# Designing a minibinder against peptide deformylase

The target is bacterial peptide deformylase, the enzyme that removes the formyl group from the first methionine of newly made proteins. The site combines a pocket, which receives the binder's N-terminus, with a neighbouring surface of loops and helices. The binder has 65 residues and three helices.

Target sequence: MTKLKIETGTKNPILRAKSKPVKKFDAALRKFVKDMREAMMKEEGLGIAAPQVGKNIRAFIVVMDYNKKSERILAMINPEIVTKSEEMEEGEEGCLSLPGKFAKVMRHKEITVEFFDLDCVRQVLNLRNLNARVVQHENDHIEGVLFVDRLAEGAIIEEIDVKRKKGDKDGEKRI

Starting binder sequence: MRFNLSDSNEIFLRLLREIVEEMNAEGEYEKAYSLLAKNLSKEKNEPVAFIIRRRMQRVEAAMLQ

All structures and outcomes here are computed predictions, and none has been checked by experiment.

At the start, binder M1 and R2 form backbone hydrogen bonds in the pocket, while helix 3 lies across a target surface that includes M41, E44, L46 and Y66. Each variant is made from the incumbent, the best design so far, and compared with it.

## The N-terminal loop and helix 3

What do N4M and L5I do together in the binder's N-terminal loop?

Prediction: Modelled affinity is about the same, so the starting design remains the incumbent. Methionine keeps asparagine's contact with target E92 and F102, gives up its hydrogen bonds to E92 and E158, and reaches I160. Binder residue 5 only grazes I160 either way. Added packing, including some along helix 3, may offset the lost bonds.

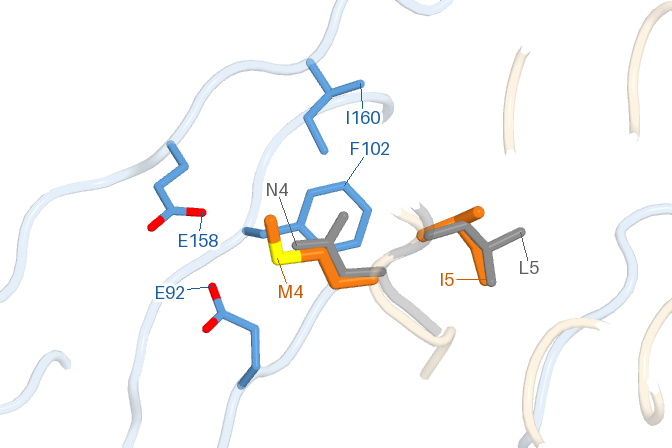
N4M and L5I near target E92, F102, E158 and I160, with old side chains in gray, new ones in orange and target residues in blue. Dashes in these pictures mark polar contacts in a single prediction; a bond that most other predictions lack is treated as absent in the text.

How does A49S, in helix 3, fare?

Prediction: Expected binding is essentially unchanged, and the edit is not kept. Alanine brushes target N67, whereas serine hydrogen-bonds to it. The new bond may do little more than replace bonds to water.

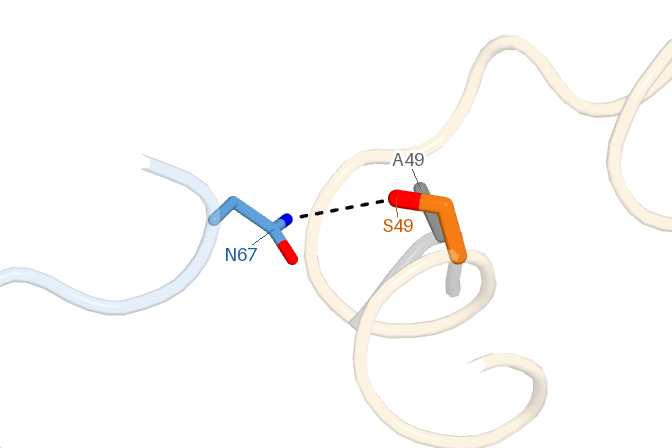
A49S beside target N67.

What follows from R55P, further along that helix?

Prediction: Computed affinity falls, and arginine stays. Binder R55 forms a salt bridge with target E44, while the proline variant cannot be placed reliably on the target. Proline both removes the charge and tends to break helices, and either could contribute.

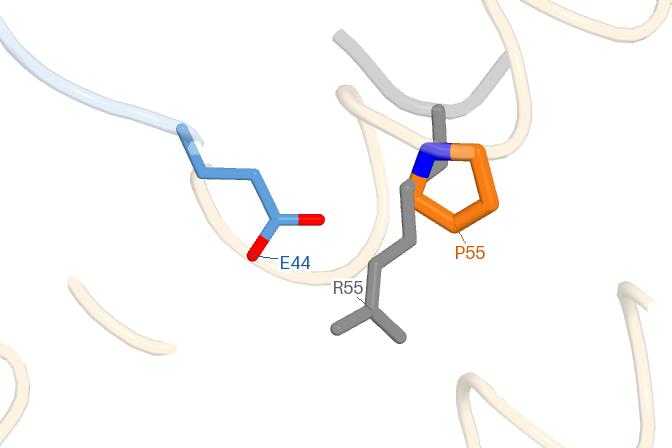
R55P near target E44, with the variant superimposed on the earlier design's pose.

What about E46T, near the beginning of helix 3?

Prediction: This edit is expected to hurt and is dropped. Binder E46 rests against target Y66 and hydrogen-bonds to N67 through both backbone and side chain. The variant's binding geometry is uncertain, but the shorter, branched threonine may be unable to reproduce that fit.

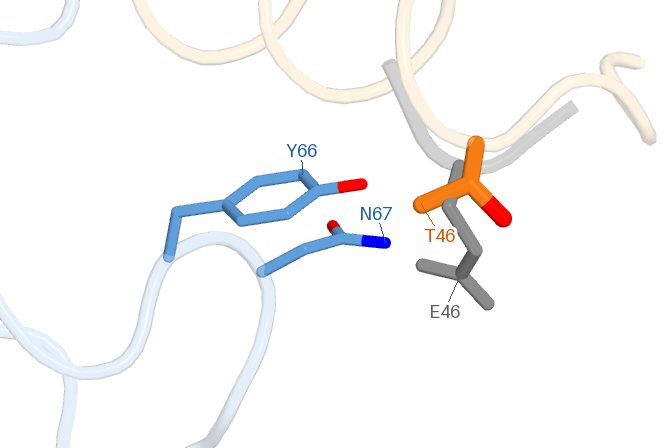
E46T with target Y66 and N67.

How does F50R, a turn further on, affect the design?

Prediction: The variant is expected to be a weaker binder, so phenylalanine remains. Its ring sits against target L46, V63 and Y66, a largely nonpolar patch that probably suits a charged group poorly. No dependable pose emerges to show where arginine goes.

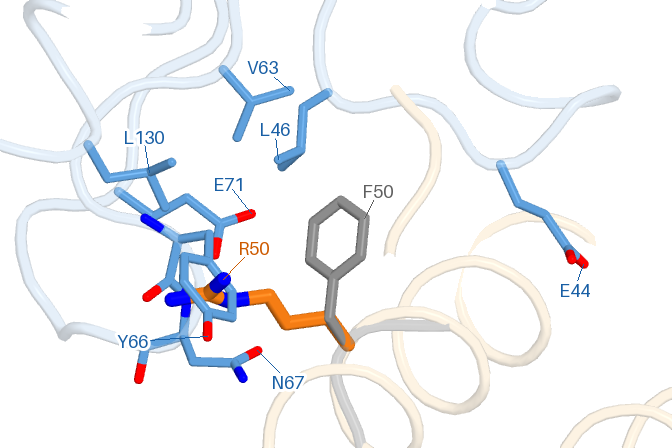
F50R among target L46, V63, Y66 and their neighbours, with the variant overlaid on the earlier design's pose.

What does R58L do toward the end of helix 3?

Prediction: Modelled affinity rises, and this variant becomes the incumbent. Arginine lies against target K42, and leucine touches both K42 and M41. It plausibly suits the methionine and the hydrocarbon stem of the lysine, while also removing a positive charge from beside that lysine.

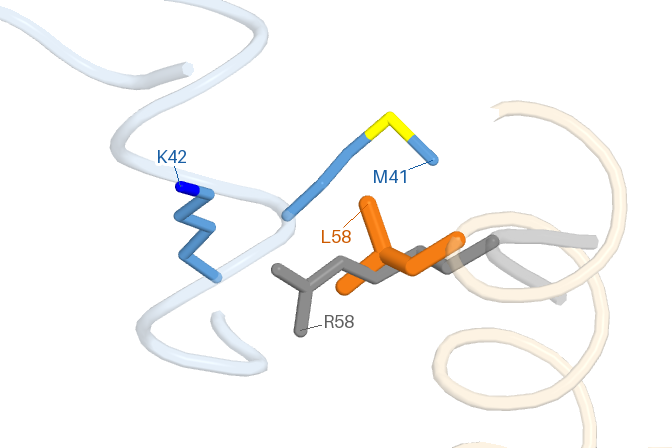
R58L beside target M41 and K42.

And L58T, at the same position?

Prediction: Predicted affinity falls, so leucine is retained. Threonine holds no lasting contact with target M41 or K42, and the side-chain hydrogen bond from binder E46 to target N67 also disappears. Threonine seems too short and polar to cover this patch.

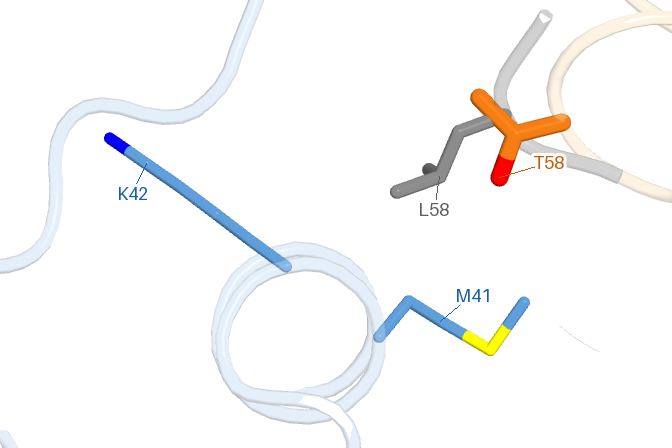
L58T beside target M41 and K42.

## The pocket and the surfaces around it

What happens with R2N, next to the binder's N-terminus?

Prediction: The variant is expected to be a far weaker binder and is set aside. R2 makes a backbone hydrogen bond with target G94 and lies along G94, C95 and L96. With asparagine, the binder's placement becomes uncertain. Asparagine could in principle make the same backbone bond, which suggests that arginine's length or charge helps seat this segment.

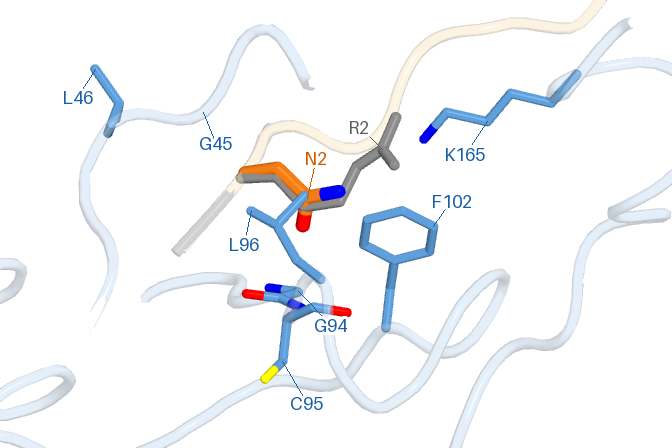
R2N with nearby target residues, including G94, C95, L96 and F102.

How do L35V in helix 2 and F50L in helix 3 fare as a pair?

Prediction: Together they are expected to hurt, and neither is kept. The binder adopts a different pose, in which its residue 35 meets target C120 instead of I175. Its residue 50 leaves target L46, V63 and Y66 without finding a stable partner. Both edits shrink a hydrophobic side chain, but this variant cannot separate their effects.

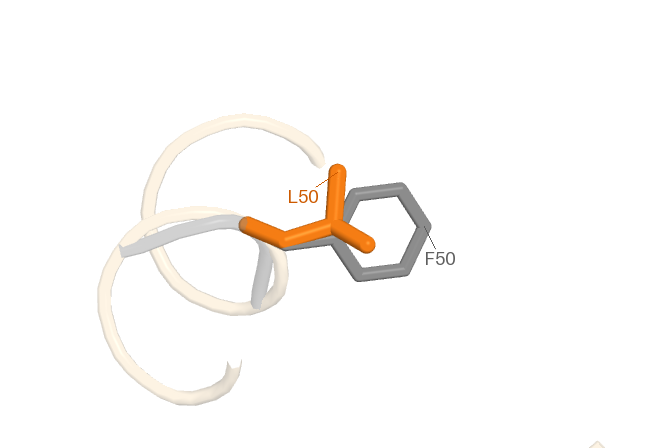
F50L, with the earlier binder superimposed on the variant's pose.

What is the effect of N4K in the N-terminal loop?

Prediction: Computed affinity rises, and N4K joins R58L in the incumbent. Asparagine's hydrogen bonds to target E92 and E158 give way to a salt bridge with E158, while lysine's long chain lies against E92, F102 and I160. Methionine reaches the same residues in the N4M, L5I variant without a net gain, so positive charge is the likely advantage.

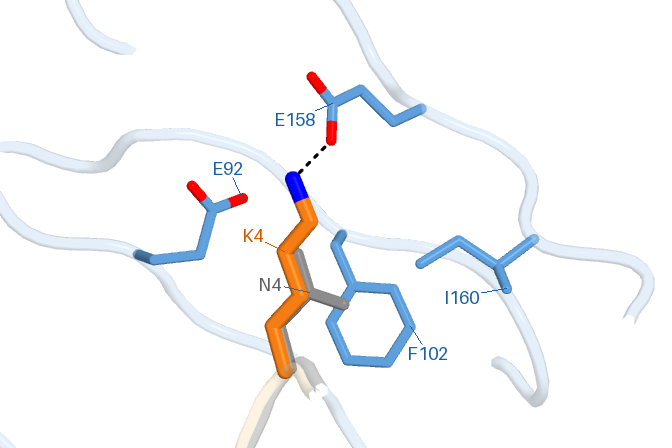
N4K among target E92, F102, E158 and I160.

What comes of combining K42D in binder helix 2 with I51R in helix 3?

Prediction: Expected affinity falls, and the incumbent stands. Binder K42 donates a hydrogen bond to the backbone of target R174, which aspartate cannot replace. Helix 1 also loses contacts with target R174 and G171. Arginine keeps isoleucine's contact with target E44 and adds a salt bridge to it. The losses along the target's C-terminal stretch may outweigh that gain, though neither edit is tried alone.

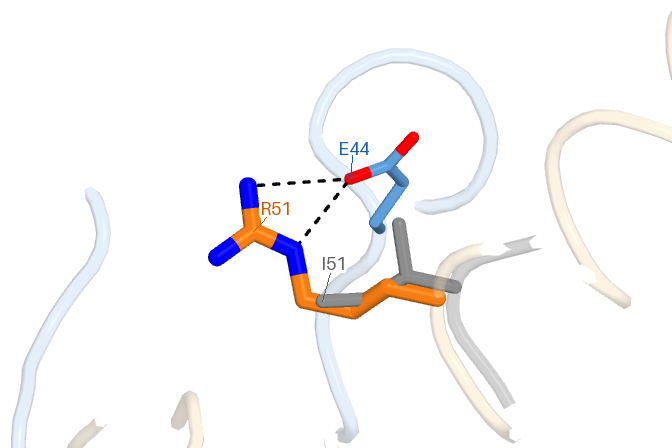
I51R beside target E44.

What does F50L do on its own?

Prediction: Modelled affinity falls sharply, so F50 stays. Leucine touches target Y66 and N67 but no longer reaches L46 or V63. Binder E46 loses its contact with Y66 and its backbone bond to N67, and binder R2 loses target C95. Taken with F50R, this suggests that the patch needs a broad aromatic ring and that hydrophobicity alone is not enough.

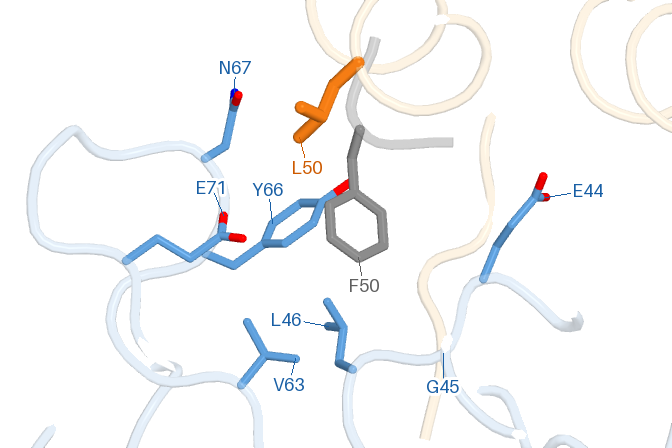
F50L with surrounding target residues, including L46, V63, Y66 and N67.

## Helix 1 and its neighbours

How does S8E, early in helix 1, compare with the incumbent?

Prediction: The edit is expected to help and is carried forward. Serine and glutamate both make only glancing contact with target R174, so the contacts do not explain the gain. Longer-range attraction to that arginine is possible, as is stabilization of the helix's N-terminal end by a negative charge.

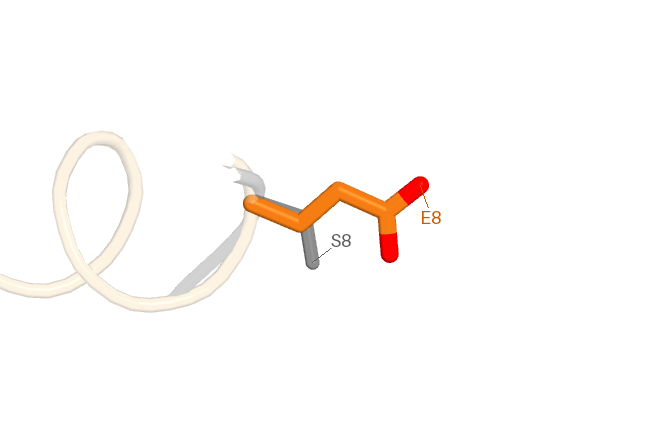
S8E on the binder.

What about K42L in binder helix 2?

Prediction: A weaker binder is expected, and lysine is retained. Leucine loses the hydrogen bond to the backbone of target R174 and finds no consistent contact in its place. As with aspartate here, the lack of a side-chain hydrogen-bond donor is a plausible cause.

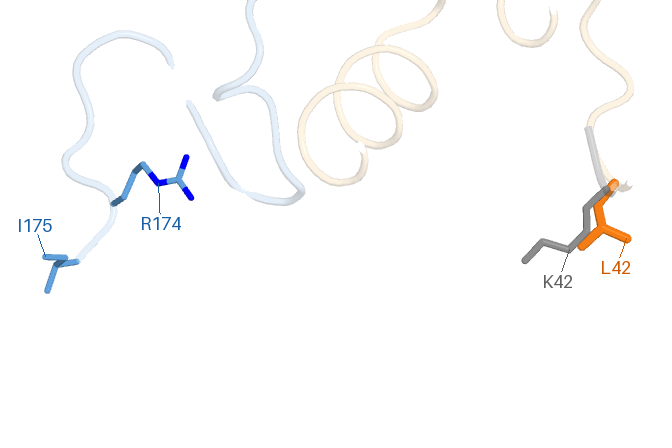
Binder K42L near target R174 and I175.

What do L13T in helix 1 and R54T in helix 3 do together?

Prediction: Predicted affinity rises, and both enter the incumbent. Binder L13 has no persistent target contact, and T13 just brushes target E44. Binder T54 keeps arginine's contact with target M41 but loses its hydrogen bond to the G45 backbone. Nearby, binder F50 gains contact with target E71, and binder R55 settles against target K42 and bonds to its backbone, although binder E46 loses its side-chain bond to target N67. A smaller residue 54 may let helix 3 fit more closely, but the credit belongs to the pair.

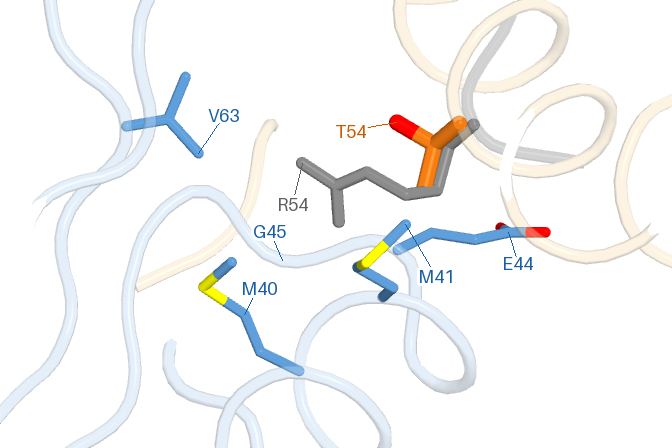
R54T with target M40, M41, E44, G45 and V63.

How does the design respond to R55M in helix 3?

Prediction: The edit is expected to hurt and is discarded. Methionine only skims target E44, giving up arginine's salt bridge there and its packing and hydrogen bond with target K42. A salt bridge between binder K4 and target E92 goes too. Since methionine is comfortable in helices, this points more clearly than R55P to a need for arginine's charged tip.

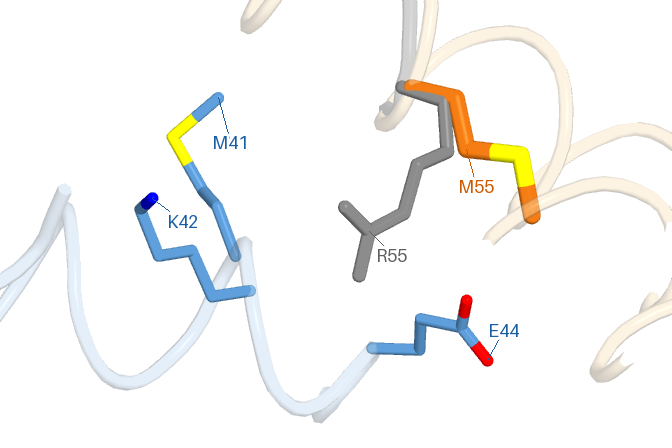
R55M near target M41, K42 and E44.

What does L5W do in the N-terminal loop?

Prediction: Computed affinity drops steeply, and leucine stays. Both side chains hardly reach target I160, so local contacts offer no explanation. Further away, binder R17 loses a salt bridge to target E44, and binder E46 loses its contact with target Y66 and trades a backbone bond to N67 for a side-chain one. Binder P47 now meets Y66. The bulky ring may shift how the helices sit.

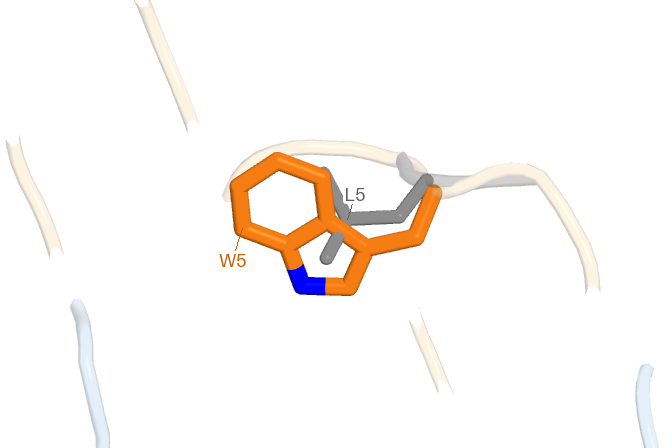
L5W on the binder.

What is the effect of L15R in helix 1?

Prediction: Modelled affinity holds about level, and the incumbent is unchanged. Leucine lies against target D168, G171 and E172, whereas arginine touches only E172 and forms a salt bridge with it. The charge pair appears roughly to repay the lost packing.

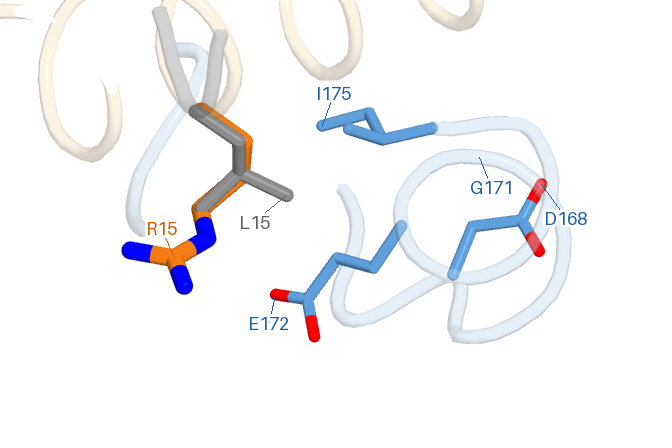
L15R with target D168, G171, E172 and I175.

## The whole interface

The best design overall carries N4K, S8E, L13T, R54T and R58L. It is expected to be a far stronger binder than the start, and its interface is predicted with confidence.

Final binder sequence: MRFKLSDENEIFTRLLREIVEEMNAEGEYEKAYSLLAKNLSKEKNEPVAFIIRTRMQLVEAAMLQ

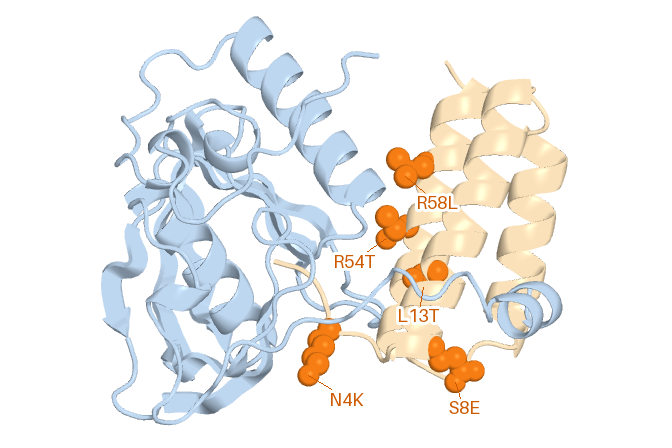
The final complex, with the target in pale blue, the binder in pale orange and side chains that differ from the start as orange spheres.

At the pocket, the predictions favor an N-terminal segment held by backbone hydrogen bonds. Binder M1, never varied here, lies against target E93, R133, V134 and H137. Position 2 favors the long arginine, and position 4 a lysine that pairs with target E92 and E158.

On helix 3, they favor glutamate at 46 beside target Y66 and N67, phenylalanine at 50 over target L46, V63 and Y66, arginine at 55 for target E44, and leucine at 58 against target M41 and K42. Threonines at binder positions 13 and 54 are supported only as a pair. Facing the target's C-terminal stretch, the favored choices are lysine at binder position 42 and glutamate at 8, while position 15 accepts leucine or arginine.

The predictions argue against shortening residue 2, placing tryptophan at 5, replacing the ring at 50, removing the positive side chains at 42 or 55, or putting threonine at 46 or 58. They also caution that an added hydrogen bond or salt bridge need not improve a design, especially when existing contacts are lost along the way.